# Nanobody variants against a subtilisin inhibitor-like protein

The target was a subtilisin inhibitor-like protein from Streptomyces aidingensis, possibly a single domain of it. The site combined strand and loop residues with a few from helices.

Target sequence: MRREARNRAAAVAVAALALGGIGAPTAAAATPEPPPASELTLRLEALSGPGFLNRDLPREVVLECEPAGGSHPAAQDACRSLLRVGGQFERLSGQGACPDVWEPVLATAEGTWQGRAVSYSEIFGNLCDAAVGTDHVFAF

Starting nanobody: QVQLVESGGGLVQAGGSLRLSCAASGFTVSKYPMAWYRQAPGKEREWVAAIFTRGGTTKYADSVKGRFTISRDNAKNTVYLQMNSLKPEDTAVYYCYVIIDKIYWGQGTQVTVSA

Computed backbone of the complex, before any changes:
């Protein structure tokens, strides 16, 4: 009993590392959360030209998809839009009117989409065009 | 190498029309936004019109809206500015513009509108 109890206590201590823990519950350094299927750095920067200035740029967010996350303010909706087009940023589209203002911005996406590398850039006439034209993926 | 060559400028009477061309080489015009700017004597260069990659969307400065039309011919790799109902205040050197890795300008074409 005493030697077997020691062996069973050791087995229980292994199964209950938190119990026999000796003081360090290793109840599982939590299994690392699996990385998202997609992780993209999205960036907006002002382009220079005569007669304009945009003080609100640059802006940058991280968009994670599957599951949706990162610093994007509308990550779930942005991921849904990208999923509809298979991560092909050039195929994003949306509805809406934008002012007829020439304040060009460069939109870029770098990272991975479902294991594939993404390197996207596009120039829009203003921030509204970037947001509306990409179904609000570039609305941040 | 990227080059932009403007043509089609000249002297025209008020109310007349001109068509400017911007022949591009070293890139495909349908893949990048392109624009026209102009510079009148003693003034800063100002934006006139732009054409974008998405669906051929266009934008115009208020001073030319309804009179000027920007368009693109992908087969000729050329962007156009159709200028109608010209006014003396449209007198300027007109420049073609593209952003790729940086801003590229053409050498310009003179438009002179006489009263």
């Amino acid at each position: 009993m005493r030697r077997e109890a020691r062996n069973r206590a050791a087995a229980v201590a292994v199964a209950a590392l938190a119990l026999g823990g000796i003081g360090a519950p290793t109840a599982a350094a939590a299994t690392p959360e699996p990385p998202p299927a997609s992780e993209l750095t999205l960036r907006l920067e002002a382009l220079s030209g005569p007669g304009f200035l945009n003080r609100d740029l640059p802006r940058e967010v991280v968009l994670e998809c599957e599951p949706a996350g990162g610093s994007h303010p509308a990550a779930q909706d942005a991921c849904r839009s990208l999923l509809r087009v298979g991560g092909q940023f050039e195929r994003l589209s949306g509805q809406g009117a934008c002012p007829d203002v020439w304040e060009p911005v460069l939109a870029t996406a770098e990272g991975t989409w479902q294991g594939r590398a993404v390197s996207y850039s596009e120039i829009f006439g203003n921030l509204c065009d970037a947001a509306v034209g990409t179904d609000h993926v570039f609305a941040f | 190498q990227v080059q932009l060559v403007e043509s089609g400028g000249g002297l025209v009477q008020a109310g007349g029309s001109l068509r400017l061309s911007c022949a591009a080489s070293g890139f495909t015009v349908s893949k990048y936004p392109m624009a026209w700017y102009r510079q009148a004597p003693g003034k800063e260069r100002e934006w006139v019109a732009a054409i974008f990659t998405r669906g051929g969307t266009t934008k115009y400065a208020d001073s030319v809206k309804g009179r000027f039309t920007i368009s693109r011919d992908n087969a000729k790799n050329t962007v156009y500015l159709q200028m109608n109902s010209l006014k003396p205040e449209d007198t300027a050197v007109y420049y073609c513009y593209v952003i790729i890795d940086k801003i590229y300008w053409g050498q310009g074409t003179q438009v002179t509108v006489s009263a």

Numbering runs sequentially along each chain rather than by an antibody scheme. All structures and binding effects here came from computational prediction, not laboratory measurement.

## 1. F52V

Binder Phe52, in CDR2, packed against target Trp102 and Gly125. F52V was a predicted gain for binding and entered the parent sequence. Valine only grazed those residues, so the contacts did not explain the gain.

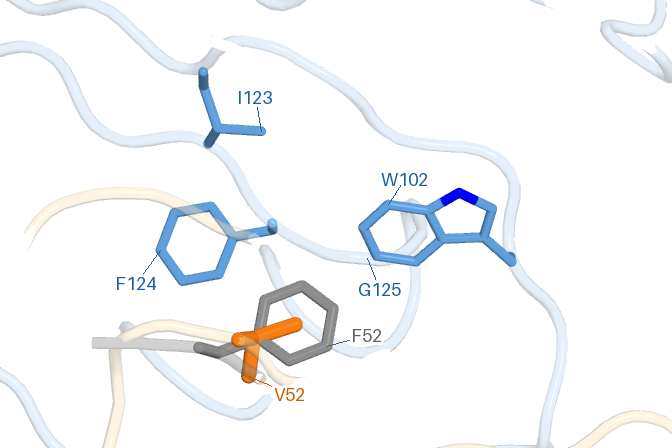
F52V beside target Trp102 and Gly125, with the old side chain gray, the new one orange and target residues blue. Here and below, any dashes link polar atoms that lie close in one sampled model; the text counts only contacts that most of the models share.

## 2. K59H

Binder Lys59, in CDR2, hydrogen-bonded to the target's Pro99 backbone and formed a salt bridge with Asp129. The K59H variant was predicted to bind better and became the parent sequence. Histidine kept the backbone bond, packed against target Cys98 and hydrogen-bonded to Asp100 and Asp129. Its compact polar ring probably suited this acidic patch.

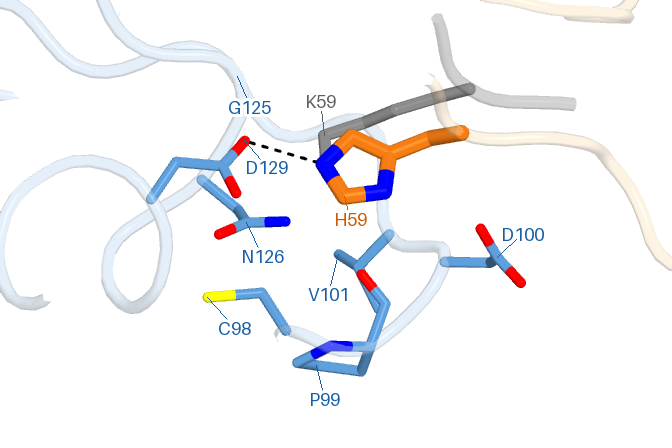
K59H with target Cys98, Pro99, Asp100 and Asp129.

## 3. H59R

Binder His59 engaged target Cys98, Pro99, Asp100 and Asp129. H59R weakened the modelled interaction and was dropped. Arginine formed a salt bridge with Asp129 but lost the Asp100 hydrogen bond, suggesting that positive charge alone did not make up for histidine's fit.

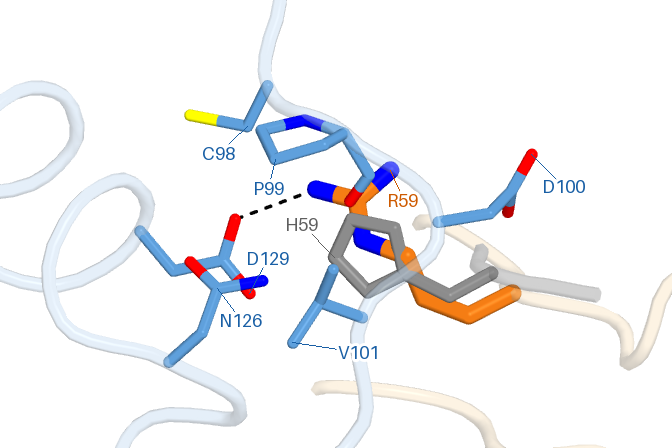
H59R with target Cys98, Asp100 and Asp129.

## 4. P33V+H59K+I103G

Binder Pro33 (CDR1) packed against target Trp102 and Ile123, His59 met the acidic patch, and Ile103 (CDR3) brushed target Ser48 and Gly49. The combination was predicted to strongly disfavor complex formation and was discarded. Val33 kept proline's partners and Lys59 paired with both aspartates, but the pose shifted and binder Tyr37 and Tyr97 stopped packing against Trp102. No single replacement could be blamed.

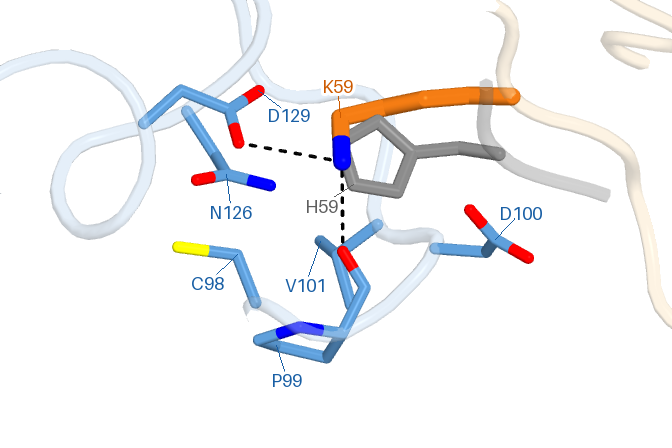
H59K with target Pro99, Asp100 and Asp129.

## 5. R54N

Binder Arg54, in CDR2, formed a salt bridge with target Glu122 and hydrogen-bonded to Tyr120 and the backbones of Phe89, Leu92 and Gly133. R54N sharply reduced predicted binding and was set aside. No reliable placement emerged, probably because the short, neutral asparagine lacked arginine's reach and charge.

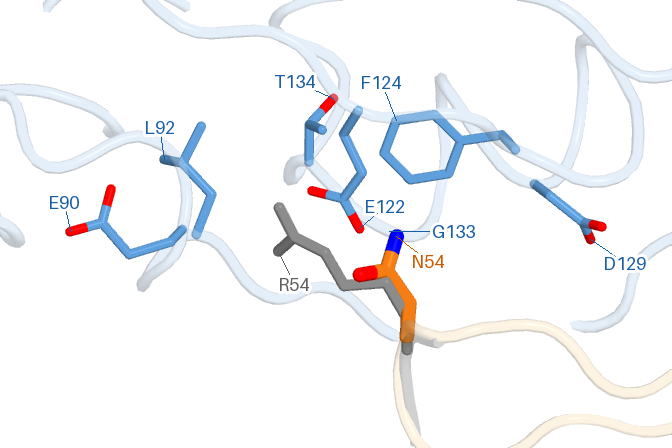
R54N laid onto the parent's pose, near target Leu92, Glu122 and Gly133.

## 6. V52F+H59K+I103V

Binder Val52 grazed target Trp102, Gly125 and Asp129, His59 bonded to both aspartates, and Ile103 brushed target Ser48 and Gly49. With these replacements, predicted affinity fell steeply, and the parent sequence stayed. Phe52 and Lys59 resumed their original contacts, while Val103 made no steady one. Undoing both earlier gains plausibly contributed.

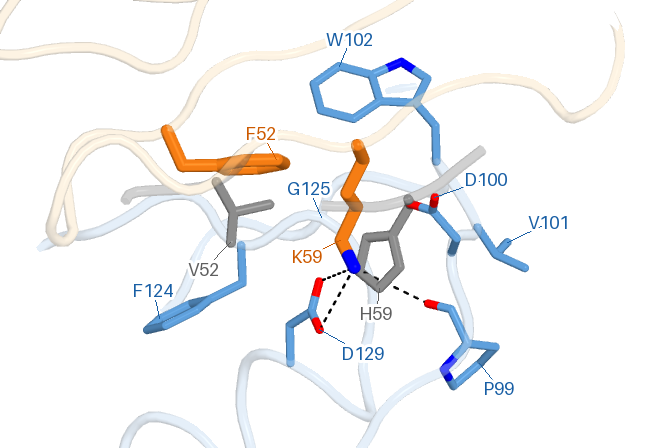
V52F and H59K with target Asp100, Trp102, Gly125 and Asp129.

## 7. I99T

Binder Ile99, in CDR3, packed against target Leu47 and Ile123. I99T was a large predicted loss for binding and was not kept. The complex could not be modelled with confidence. Smaller, polar threonine probably served these hydrophobic neighbors poorly.

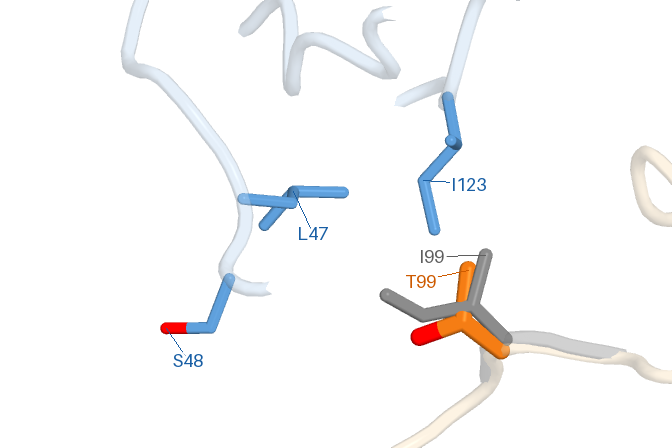
I99T laid onto the parent's pose, near target Leu47 and Ile123.

## 8. R54T+I99L+I103P

Binder Arg54 paired with target Glu122, Ile99 lay against target Leu47 and Ile123, and Ile103 brushed the Ser48 loop. This variant was predicted to bind far worse and was dropped. It had no dependable pose. Losing arginine may have been enough, so Leu99 and Pro103 could not be judged separately.

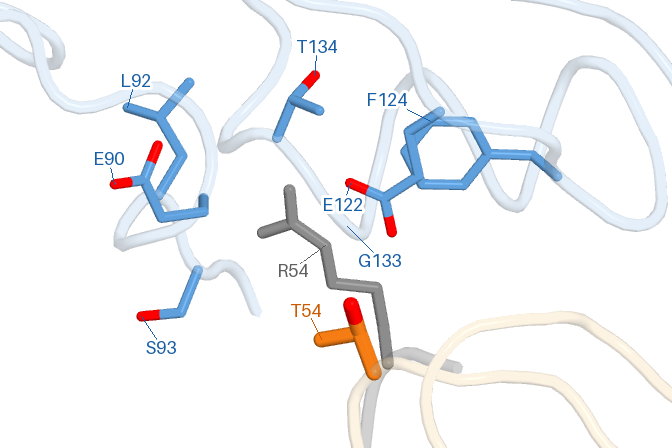
R54T laid onto the parent's pose, near target Glu90, Glu122 and Phe124.

## 9. A35L+R54S+Y97G

Binder Ala35 (CDR1) and Tyr97 (CDR3) packed against target Trp102, while Arg54 held its polar network. The replacements greatly weakened the computed interaction and were rejected. No trustworthy pose resulted. Crowding by leucine, the missing tyrosine ring and the lost charge were all possible causes.

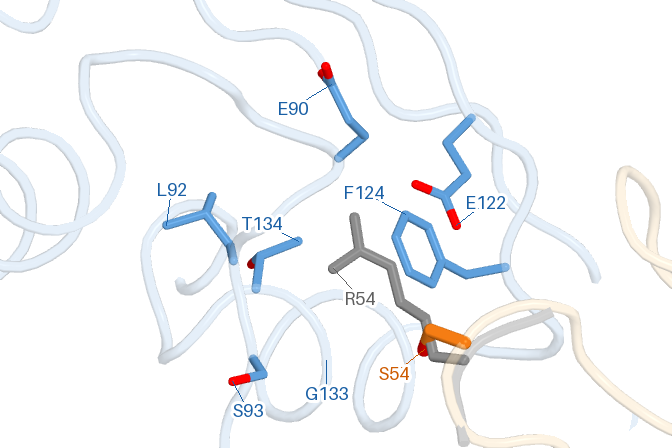
R54S laid onto the parent's pose, near target Leu92, Glu122 and Gly133.

## 10. T53D+T57P+I100N

In CDR2, binder Thr53 hydrogen-bonded to target Glu122 and Thr57 grazed Asp129, while Ile100 in CDR3 just reached target Ile123. Together the replacements were predicted to heavily disfavor complex formation, and none was kept. The placement was uncertain. Aspartate might have repelled Glu122, or proline strained the backbone, but neither was tested alone.

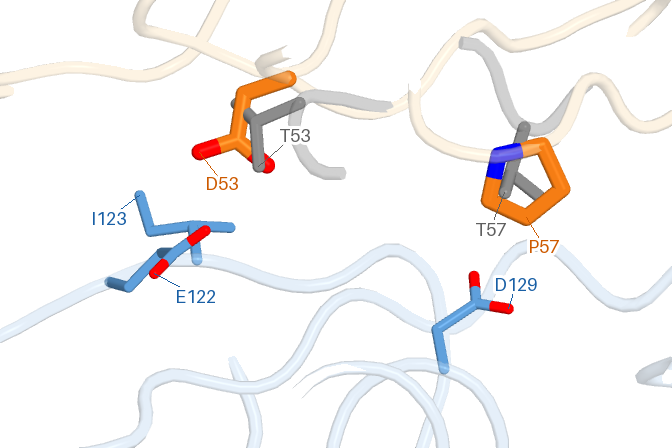
T53D and T57P laid onto the parent's pose, near target Glu122 and Asp129.

## 11. P33M+A35H+I99F

Binder Pro33 and Ala35 lay against target Trp102, with Pro33 also touching Ile123, and Ile99 met target Leu47 and Ile123. The combination cut predicted binding severely and was discarded. No convincing complex formed. Each new side chain was larger, suggesting collective crowding of this hydrophobic face.

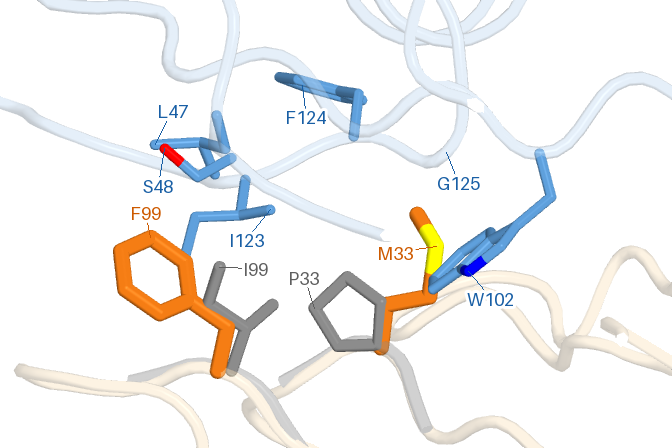
P33M and I99F laid onto the parent's pose, near target Leu47, Trp102 and Ile123.

## 12. R54G

Binder Arg54 linked target Glu122, Tyr120 and nearby backbone groups. With R54G, predicted affinity dropped steeply, and the parent sequence stood. The pose was unresolved, consistent with glycine having no side chain to supply those bonds.

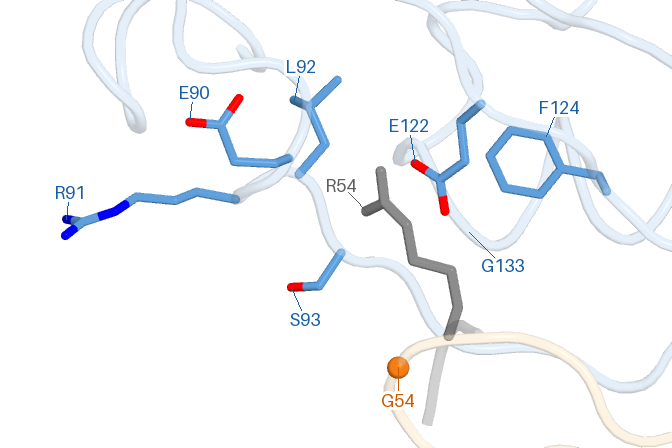
R54G laid onto the parent's pose, near target Leu92, Glu122 and Phe124.

## 13. G55R+H59R+I103G

Binder Gly55, in CDR2, had no steady contact, His59 occupied the acidic patch, and Ile103 brushed target Ser48 and Gly49. The combination was a predicted gain for binding and became the parent sequence. Arg55 packed against target Ser93, Arg59 bonded to the Cys98 backbone and paired with Asp129, and Gly103 made no lasting contact. Binder Val52 gained a backbone hydrogen bond with target Gly125, while Arg54 gave up its bonds to Phe89 and Leu92. Since H59R alone had been unfavorable, the benefit apparently depended on one or both accompanying replacements.

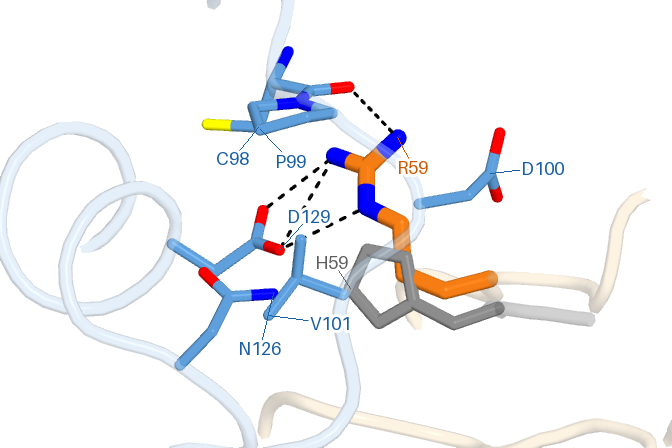
H59R with target Cys98, Asp100 and Asp129.

## 14. R54N

Binder Arg54 now bonded to the target's Ser121 backbone and still paired with Glu122. The R54N variant was predicted to bind far worse and was dropped. Asparagine scarcely reached Glu122, and binder Val52 lost its bond to Gly125. Binder Arg55 took over the salt bridge, but apparently could not stand in for Arg54.

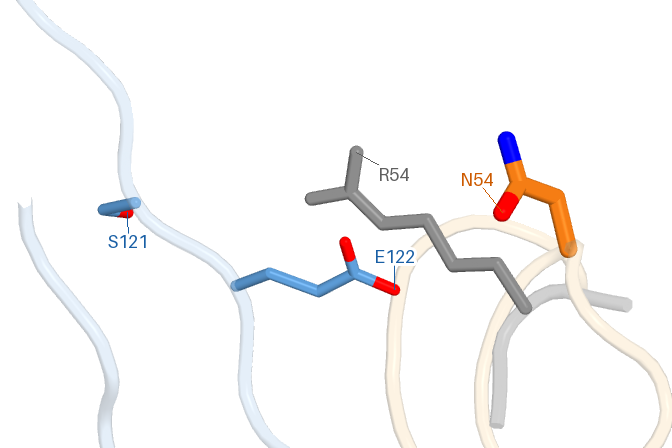
R54N with target Ser121 and Glu122.

## 15. A50Y

Binder Ala50, in CDR2, packed against target Trp102. A50Y greatly weakened the modelled interaction and was rejected. Tyrosine added hydrogen bonds to target Asn126, Asp129 and the Val101 backbone, yet binder Val52 lost its Trp102 packing and Gly125 bond. The bulky ring probably displaced a better arrangement.

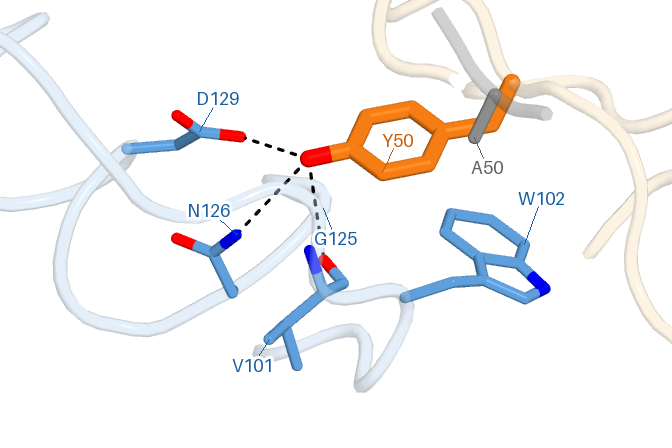
A50Y with target Val101, Trp102, Asn126 and Asp129.

## 16. V52H

Binder Val52 packed against target Trp102, Gly125 and Asp129, with a backbone bond to Gly125. V52H was predicted to leave complex formation about unaffected and was not adopted. Histidine instead bonded to target Glu122 and the Ile123 backbone and packed against Phe124, perhaps an even trade.

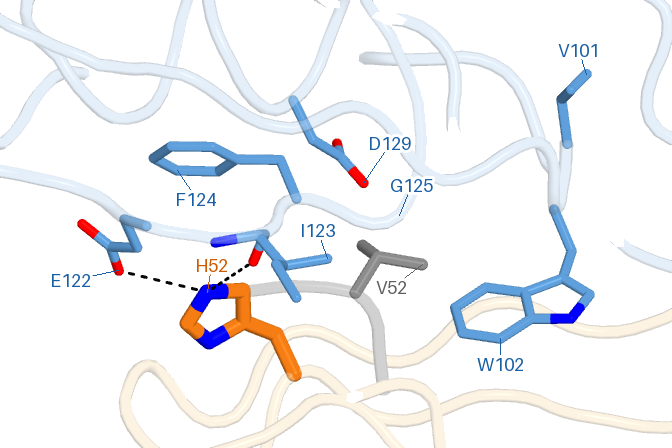
V52H with target Trp102, Glu122, Ile123, Phe124 and Gly125.

## 17. R55F

Binder Arg55 rested against target Ser93. R55F reduced predicted binding and was not kept. Phenylalanine retained that contact and added target Gly133, while binder Arg54 and Arg59 switched backbone partners. The contacts offered no clear explanation, though positive charge may have helped near Glu122.

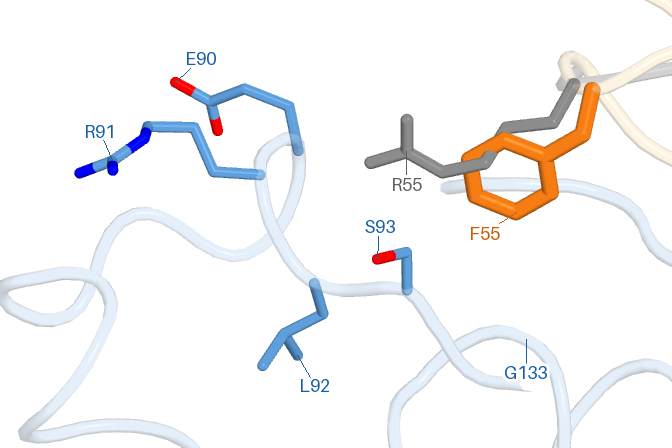
R55F with target Ser93 and Gly133.

## 18. V52K

Binder Val52 sat against target Trp102, Gly125 and Asp129. With V52K, predicted affinity fell sharply, and the parent sequence remained. No credible pose was found. A long, charged side chain may have been hard to bury beside the tryptophan.

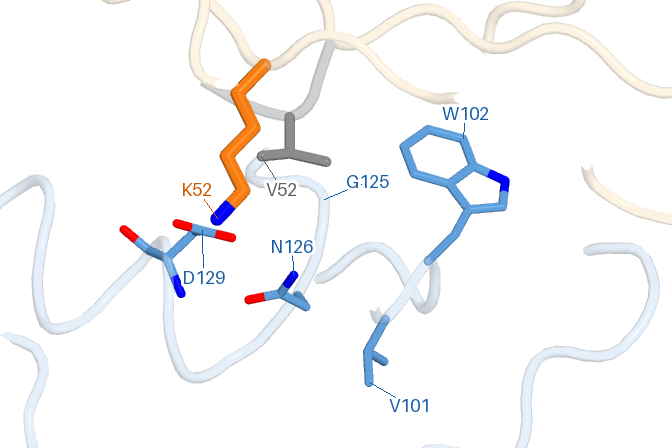
V52K laid onto the parent's pose, near target Trp102, Gly125 and Asp129.

## What this target wants from a binder

The best design was variant 13, carrying F52V+G55R+K59R+I103G relative to the start. It was predicted to bind far better than the starting nanobody, with a confidently modelled interface.

Final sequence: QVQLVESGGGLVQAGGSLRLSCAASGFTVSKYPMAWYRQAPGKEREWVAAIVTRRGTTRYADSVKGRFTISRDNAKNTVYLQMNSLKPEDTAVYYCYVIIDKGYWGQGTQVTVSA

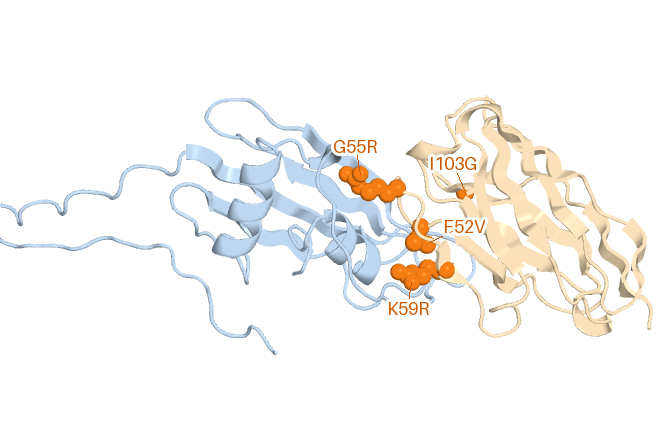
The final complex, with the target pale blue, the binder pale orange and side chains differing from the start as orange spheres.

The predictions favored a close-fitting, largely nonpolar surround for target Trp102, supplied by binder Pro33, Ala35, Tyr37, Trp47, Ala50, Val52 and Tyr97. Position 50 favored small alanine over tyrosine. Position 52 accepted valine or histidine, whereas phenylalanine and especially lysine fared worse. Binder Ile99, against target Leu47, was best left hydrophobic, while position 103 needed no side chain in the final combination.

The acidic parts of the site favored hydrogen-bond donors and positive charge. Binder Arg54, facing target Glu122, was the clearest requirement, since every variant lacking it was predicted to bind far worse. Position 55 preferred arginine to phenylalanine. Position 59, facing target Asp100 and Asp129, favored histidine as a single replacement, and arginine succeeded only alongside G55R+I103G. Framework Lys65 also paired with Asp100, though it was never varied.

The predictions argued against shortening Arg54, putting threonine at position 99, or crowding target Trp102, even with a residue that added hydrogen bonds of its own.